# Mutating a minibinder against a Rieske 2Fe-2S protein

The target was a Rieske 2Fe-2S domain-containing protein from Candidatus Bipolaricaulota.

Target sequence: MAETQEKQPKNVSRRRLMQWLLGMSAAGTAGAMLSSAGTIQSMQRQSKSEEPVTAGDRLVFALGPNKGQAIRHDSILIHEAIYVFPENKDSNHDNLIFLVRLDPKTLQPPTIIEWTAEGFVAYSANCTHLGCTVNFSHEAMEGVPYPHLHCPCHGGIFDPHRSALVVAGPPPRPLPQLPIKINEQGELIAAGWFKEPPGPIPESELQQWRQKNKS

Starting binder sequence: MSERIRELRERLARLQEAARELGLVETGKVPDPETTFEATDRYGAGAPPEEVIASLEAKIEFYRAALEQ

A model of the two together, with the target as the first chain:
Amino acid sequence: MAETQEKQPKNVSRRRLMQWLLGMSAAGTAGAMLSSAGTIQSMQRQSKSEEPVTAGDRLVFALGPNKGQAIRHDSILIHEAIYVFPENKDSNHDNLIFLVRLDPKTLQPPTIIEWTAEGFVAYSANCTHLGCTVNFSHEAMEGVPYPHLHCPCHGGIFDPHRSALVVAGPPPRPLPQLPIKINEQGELIAAGWFKEPPGPIPESELQQWRQKNKS
Amino acid sequence: MSERIRELRERLARLQEAARELGLVETGKVPDPETTFEATDRYGAGAPPEEVIASLEAKIEFYRAALEQ
């Protein structure tokens, strides 16, 4: 009850909001009209782009010179990884996906093989510890999978060959796997939502989610 | 299955303690697993037993290798 009331920033933020509203009213009619139109358009775009990933969503590059372009079956090589979003769903950070390509022969339980395609395996990019974005590492280390996923914030290590299970560090659970497929056009498509809620989640909330989503 | 998980947790705890006694956490050779007690234990609650076992075995191999260096 008390936790849910904290949608708003602290008291300083409320005073700044009131000051902002007073400043807007003093700015003049033309400025207010342009500001309102831009806000409405931005809110509509934000609403569509905040939807969770779902089956049928085309995967696109999240970053770099190819941002927004479709991921194709030949977009990356084995032992490469890229950040992707479901197309037009890039305002929901929970939709950030780390798309990894591995030799299919190296994929092992508990990886959901039916959720992979041509060596592509998709995981949430949000560390389950505190939500930092995970990286891809080619550092060879005894006792560590090669290649592996690495969270730079607190040193979490995940094994992308085995459903991104935790090898080391404070993350409490694997990065959730995302089902993917390759369509007839050679594009990578999401085939559903993540195995579990991405990122950090309170333990009691996770247990409740698991109970409701058994089987 | 619950006996196997208990055994693996006990092995992991001993290895983690050994790593701390040797200063491997302090020197940054291994990550600190102790950000919270809940973090190290949450994975197993409500998760399929085979996934818990795989995770514990992977952590055990990590610490075993780190201690041998």
């Amino acid at each position: 009850m008390a936790e849910t009331q904290e949608k708003q920033p602290k008291n300083v933020s409320r005073r700044r909001l009131m000051q902002w509203l007073l400043g807007m009213s003093a700015a003049g009619t033309a400025g207010a009209m342009l500001s309102s139109a831009g806000t409405i358009q931005s809110m509509q775009r934000q609403s569509k782009s905040e939807e969770p990933v779902t089956a049928g969503d085309r995967l696109v590059f999240a970053l770099g010179p190819n941002k927004g372009q479709a991921i194709r079956h030949d977009s990356i090589l084995i032992h490469e990884a890229i950040y992707v979003f479901p197309e037009n769903k890039d305002s929901n950070h929970d939709n950030l996906i780390f798309l990894v390509r591995l030799d299919p022969k190296t994929l092992q339980p508990p990886t959901i093989i039916e959720w992979t395609a041509e060596g592509f395996v998709a995981y949430s990019a949000n560390c389950t510890h505190l939500g930092c974005t995970v990286n891809f590492s080619h550092e060879a280390m005894e006792g560590v999978p090669y290649p592996h996923l690495h969270c730079p914030c607190h040193g979490g290590i995940f094994d992308p060959h085995r459903s991104a299970l935790v090898v080391a560090g404070p993350p409490p659970r694997p990065l959730p796997q995302l089902p993917i497929k390759i369509n007839e056009q050679g594009e990578l498509i999401a085939a559903g939502w993540f195995k579990e809620p991405p990122g950090p989640i309170p333990e009691s909330e996770l247990q409740q989610w698991r109970q409701k989503n058994k089987s | 299955m619950s006996e196997r998980i208990r055994e693996l947790r006990e092995r992991l705890a001993r290895l983690q303690e050994a790593a701390r006694e040797l200063g491997l956490v302090e020197t940054g050779k291994v990550p600190d697993p102790e950000t919270t007690f809940e973090a190290t234990d949450r994975y197993g609650a409500g998760a399929p037993p085979e996934e818990v076992i795989a995770s514990l075995e992977a952590k055990i191999e990590f610490y075993r290798a780190a201690l041998e260096q």

All structures and binding outcomes here were predicted by computer, not measured.

## The binder's central loop and third helix

The first step changed D to L at binder position 32, and here predicted binding fell sharply. This loop aspartate had only grazed target G169 and P170, and the variant could not be placed reliably. Such slight contact did not explain the loss, and the starting sequence remained the working design.

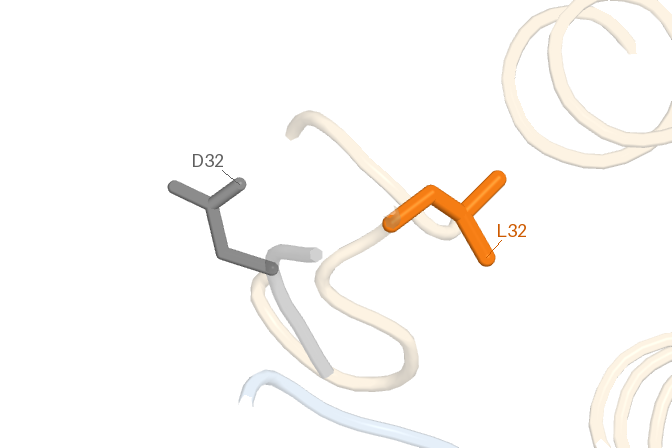
D to L at position 32, overlaid on the earlier pose with the old side chain gray and the new orange; target residues, blue in close-ups, are too distant to appear. Here and below, any dashes link polar atoms that lie close in one sampled model; only those that persist from model to model count as bonds in the text.

The variant with I to E at position 53 seemed, in the model, to bind far less strongly than the working design. I53, in the third helix, had no lasting target contact, yet the complex became uncertain. The charge may have disturbed the binder's own packing.

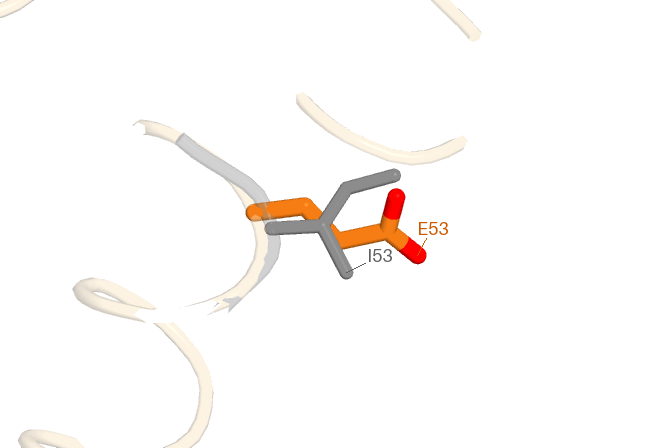
I to E at position 53, with no target residue near enough to draw.

P to H at position 31 was worth a look, because it greatly impaired predicted binding. The loop proline had rested against target G155, A168 and G169, whereas histidine gave no dependable arrangement. A compact, rigid ring probably suited these small residues.

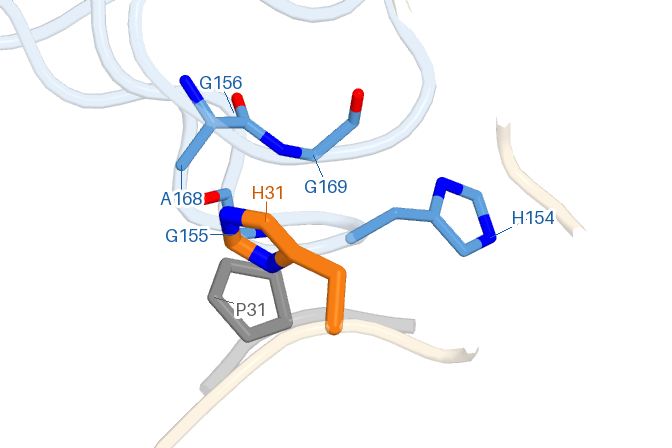
P to H at position 31, overlaid on the earlier pose beside target H154, G155, G156, A168 and G169.

Introducing S to D at position 2 with E to Q at position 61 greatly decreased predicted affinity. S2, in the first helix, made no regular target contact, and E61, in the third, only brushed target G143. Neither contact pattern explained why the model lost a clear binding position.

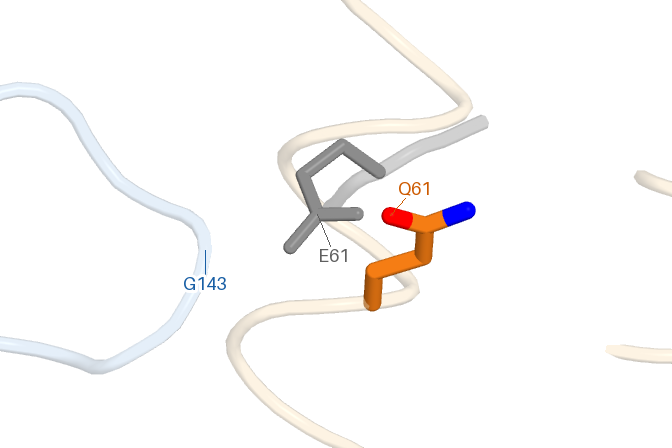
E to Q at position 61, overlaid on the earlier pose near target G143.

The binder with A to D at position 58 was expected to bind much less avidly. A58 had lain against target V167, and the variant found no settled placement. Burying a carboxylate against valine would likely be costly.

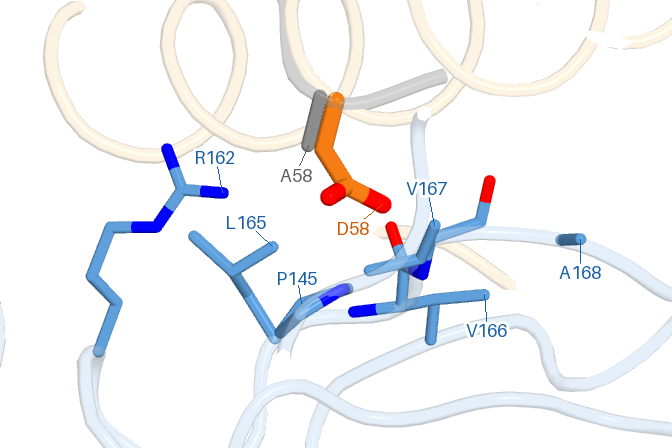
A to D at position 58, overlaid on the earlier pose near target P145, R162 and L165 to A168.

For the variant with P to T at position 31, computed affinity declined steeply. No reliable complex replaced the proline's packing on target G155, A168 and G169. Since threonine is much smaller than histidine, bulk alone seemed insufficient to explain both losses, and proline's hold on the loop's shape may have mattered.

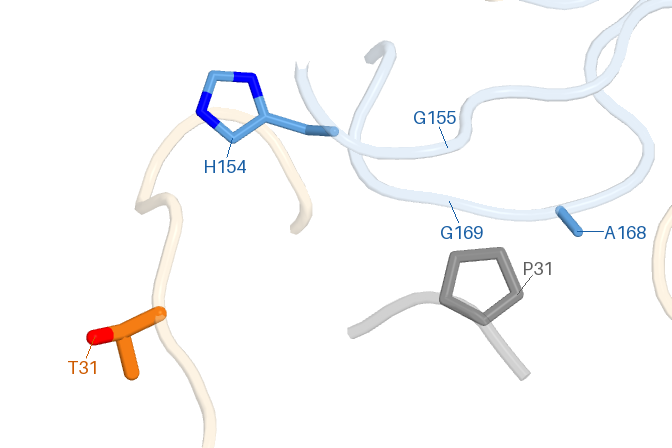
P to T at position 31, overlaid on the earlier pose beside target H154, G155, A168 and G169.

Here A to L at position 54 with F to L at position 62 lowered predicted binding drastically. In the third helix, A54 had skimmed target P110, R162 and L165, while F62 had covered V144, V167 and A168. The variant's placement was uncertain, perhaps through crowding at 54, loss of the aromatic ring at 62, or both.

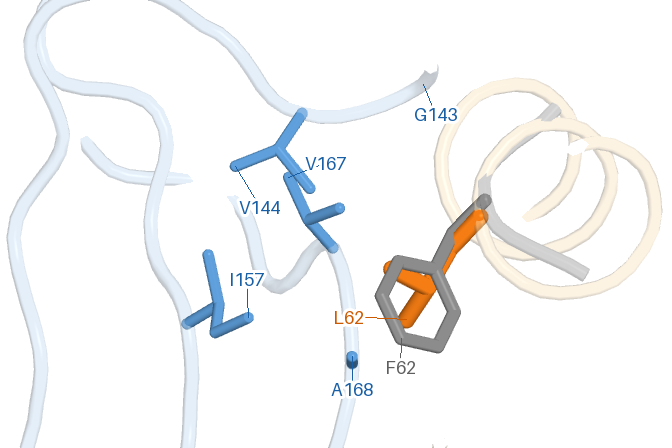
F to L at position 62, overlaid on the earlier pose near target G143, V144, I157, V167 and A168.

## The second helix and its flanking loops

The variant with T to D at position 35 and A to M at position 39 appeared to bind far more weakly in the prediction. Loop residue T35 had hydrogen-bonded to target H129 and leaned on P170, while A39, in the second helix, had no consistent target partner. No credible complex emerged, and the two effects could not be separated. The working design was still the starting sequence.

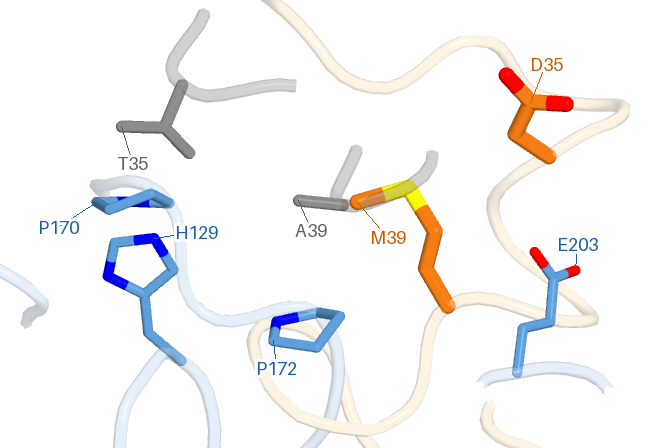
T to D at position 35 and A to M at position 39, overlaid on the earlier pose near target H129, P170, P172 and E203.

G to Q at position 44 with E to Q at position 61 merited a look, because the pair improved predicted binding. Position 44, in the second helix, still had no persistent target contact, and position 61 still only grazed target G143.

The differences lay elsewhere. Binder R42 gained a backbone hydrogen bond to target Q207, and binder Y43 gained one to the backbone of target I201, along with packing on P202. Y43 left target P174, and binder A45 lost its backbone bond to target R210. Replacing glycine may have steadied the helix, but Q61 had also appeared in a much weaker variant, and neither mutation was tested alone. Both were carried into the working design.

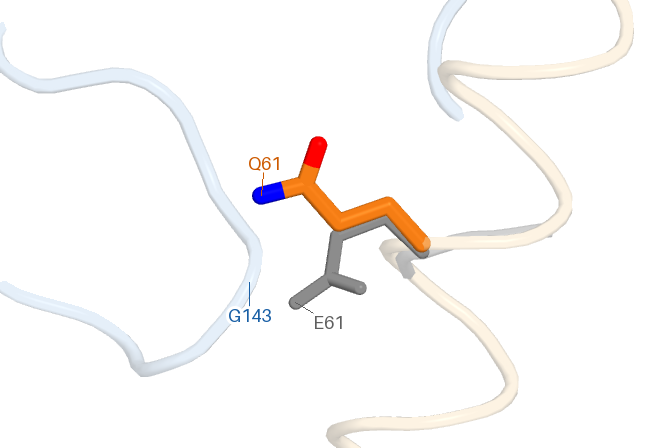
E to Q at position 61, near target G143.

Introducing A to V at position 45 sharply decreased computed affinity, and it was dropped. A45, in the loop after the second helix, had been just in reach of target Q207. Valine left the complex unresolved, possibly because its branched side chain strained the turn.

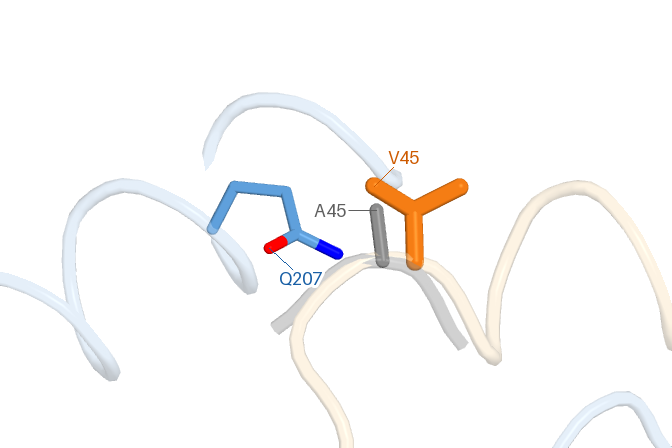
A to V at position 45, near target Q207.

## Contacts with the target's V166–P174 loop and its surroundings

The binder with K to R at position 59 was expected to bind more avidly than the working design. Lysine, in the third helix, had packed against target V166 and V167. Arginine kept V166 and formed hydrogen bonds to the backbone of G169 and P171, while binder A58 resumed packing on V167. The guanidinium group, with its several donors, probably suited the loop's exposed carbonyls. R59 joined Q44 and Q61 in the working design.

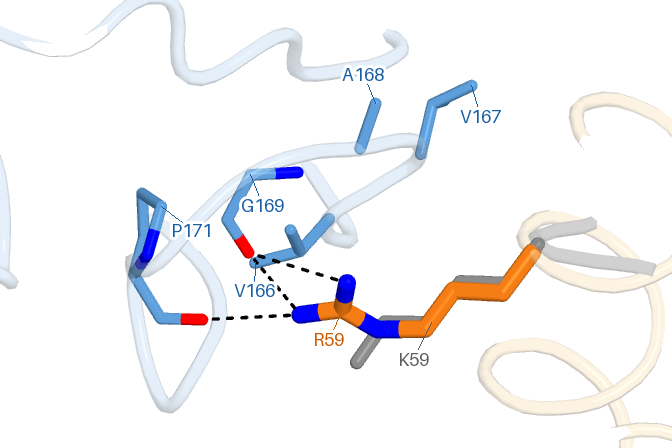
K to R at position 59, beside target V166 to G169 and P171.

For the variant with Y to H at position 43 and R to P at position 59, predicted affinity declined. Y43 had nestled among target P172, R173, E203 and L206, hydrogen-bonding to the backbone of I201 and E203 and, through its own backbone, to R210. Histidine packed on R173 and P174 and bonded to R210, but lost the rest.

Proline, which also tends to disrupt helices, only brushed target V166 and V167. Binder Y63 picked up a bond to the target's G169 backbone, apparently too little to compensate, and the pair was discarded.

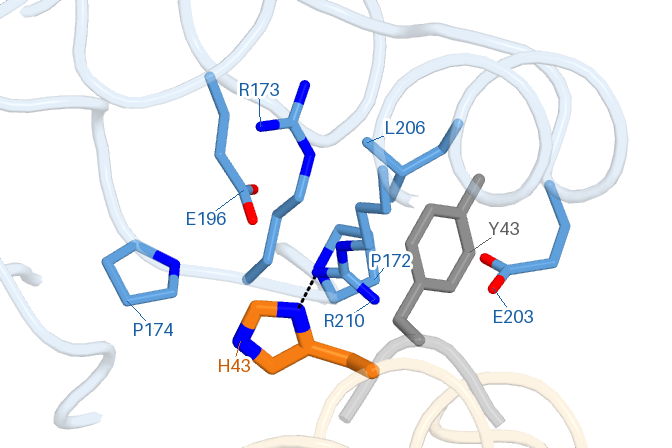
Y to H at position 43, among target P172 to P174, E196, E203, L206 and R210.

Here Y to F at position 43 with R to D at position 59 lowered modelled binding severely, leaving no trustworthy complex. Phenylalanine lacked the hydroxyl available for bonding to the target backbone, and aspartate could not donate arginine's bonds to target G169 and P171. Either loss could have been responsible.

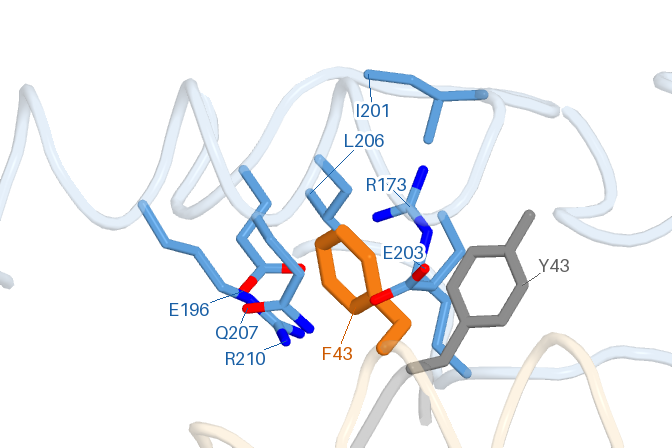
Y to F at position 43, overlaid on the earlier pose near target R173, E196, I201, E203, L206, Q207 and R210.

The variant with E to N at position 34 and E to F at position 51 seemed to bind far less strongly in the model. Loop residue E34 had bonded to target H129 and packed on P170. E51, in the third helix, had lain on target P110 and formed a salt bridge with K195, which phenylalanine could not do. With no clear placement, the cost of each mutation remained unknown.

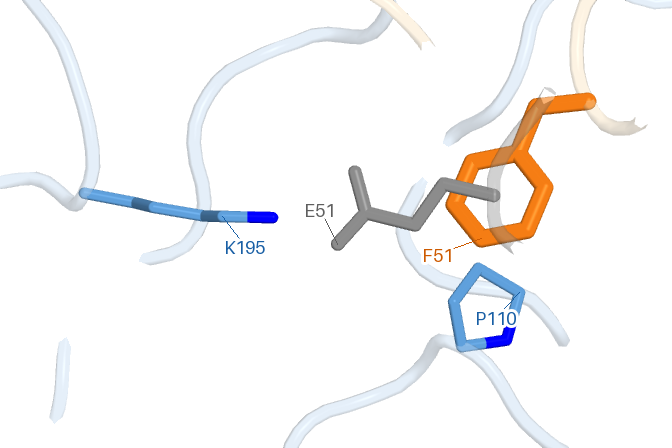
E to F at position 51, overlaid on the earlier pose near target P110 and K195.

D to Q at position 32 with R to I at position 59 deserved a look, because the pair heavily impaired predicted binding. D32 had only skirted target G169 and P170, whereas R59 had bonded to that loop's backbone, as an isoleucine side chain cannot. The complex was undefined, but position 32 had already proved sensitive alone, so either mutation might have contributed.

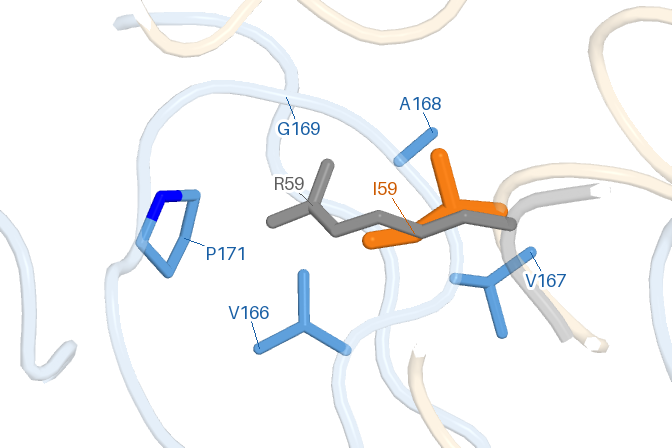
R to I at position 59, overlaid on the earlier pose beside target V166 to G169 and P171.

Introducing A to S at position 45 with F to W at position 62 decreased predicted affinity. Serine kept alanine's backbone bond to target R210, present again in the working design, and added one to Q207. Tryptophan retained target V167 and A168 but lost V144. Binder P31 also left target G155 and A168, and binder E34 lost its bond to H129. The larger ring may have displaced that loop, though its effect was not isolated.

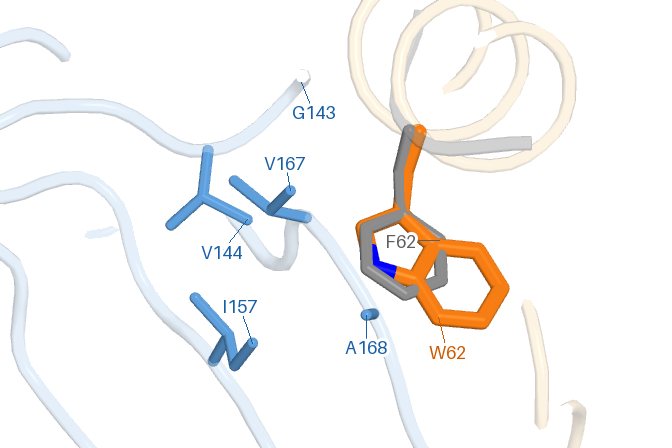
F to W at position 62, near target G143, V144, I157, V167 and A168.

The binder with Y to Q at position 43 and A to L at position 45 was expected to bind far less avidly, and it shifted on the target. Glutamine kept none of tyrosine's contacts, and leucine traded the backbone bond to target R210 for packing on P202. Binder P31 again left target G155 and A168, and binder E34 left H129. Losing the aromatic anchor and enlarging the turn residue were both plausible causes.

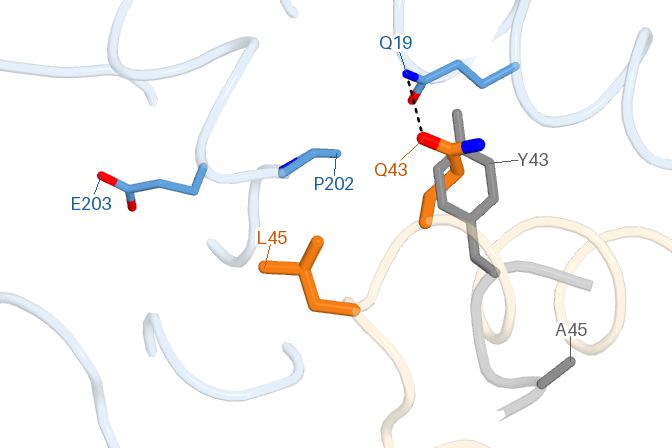
Y to Q at position 43 and A to L at position 45, with the old binder overlaid on the new pose near target Q19, P202 and E203.

## The interface as a whole

The best design carried G to Q at position 44, K to R at position 59 and E to Q at position 61. It was predicted to bind far better than the starting binder, with a confidently modelled interface.

Final binder sequence: MSERIRELRERLARLQEAARELGLVETGKVPDPETTFEATDRYQAGAPPEEVIASLEARIQFYRAALEQ

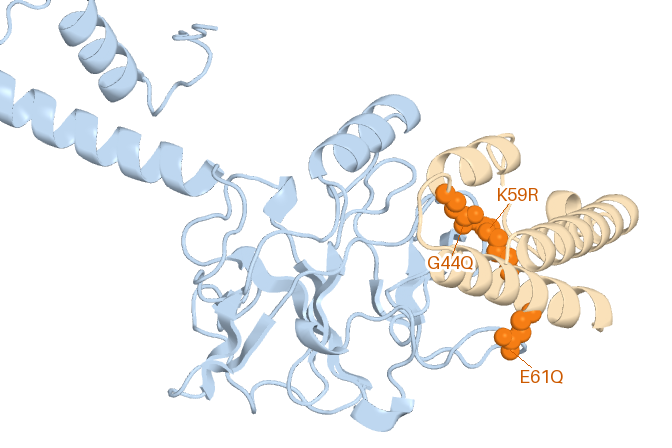
The final complex, with the target pale blue, the binder pale orange and the side chains changed from the start as orange spheres.

The predictions favored a binder that gripped the target's V166–P174 loop. Binder P31 supplied a compact ring against target G155, A168 and G169, and R59 supplied long-reaching donors for the loop's backbone. A small nonpolar residue at binder position 58 and phenylalanine at 62 covered the patch around target V167.

Evidence from contacts and paired mutations also favored tyrosine at binder position 43, packing between that loop and the target's E203–R210 helix while bonding to the target backbone. It likewise supported glutamates at 34 and 51, facing target H129 and K195, and the glutamines at 44 and 61 as a pair.

The predictions argued against charge at binder positions 53 and 58, branched or bulky residues at 45, and replacing P31 or D32. Even positions with little target contact could not be assumed free to change.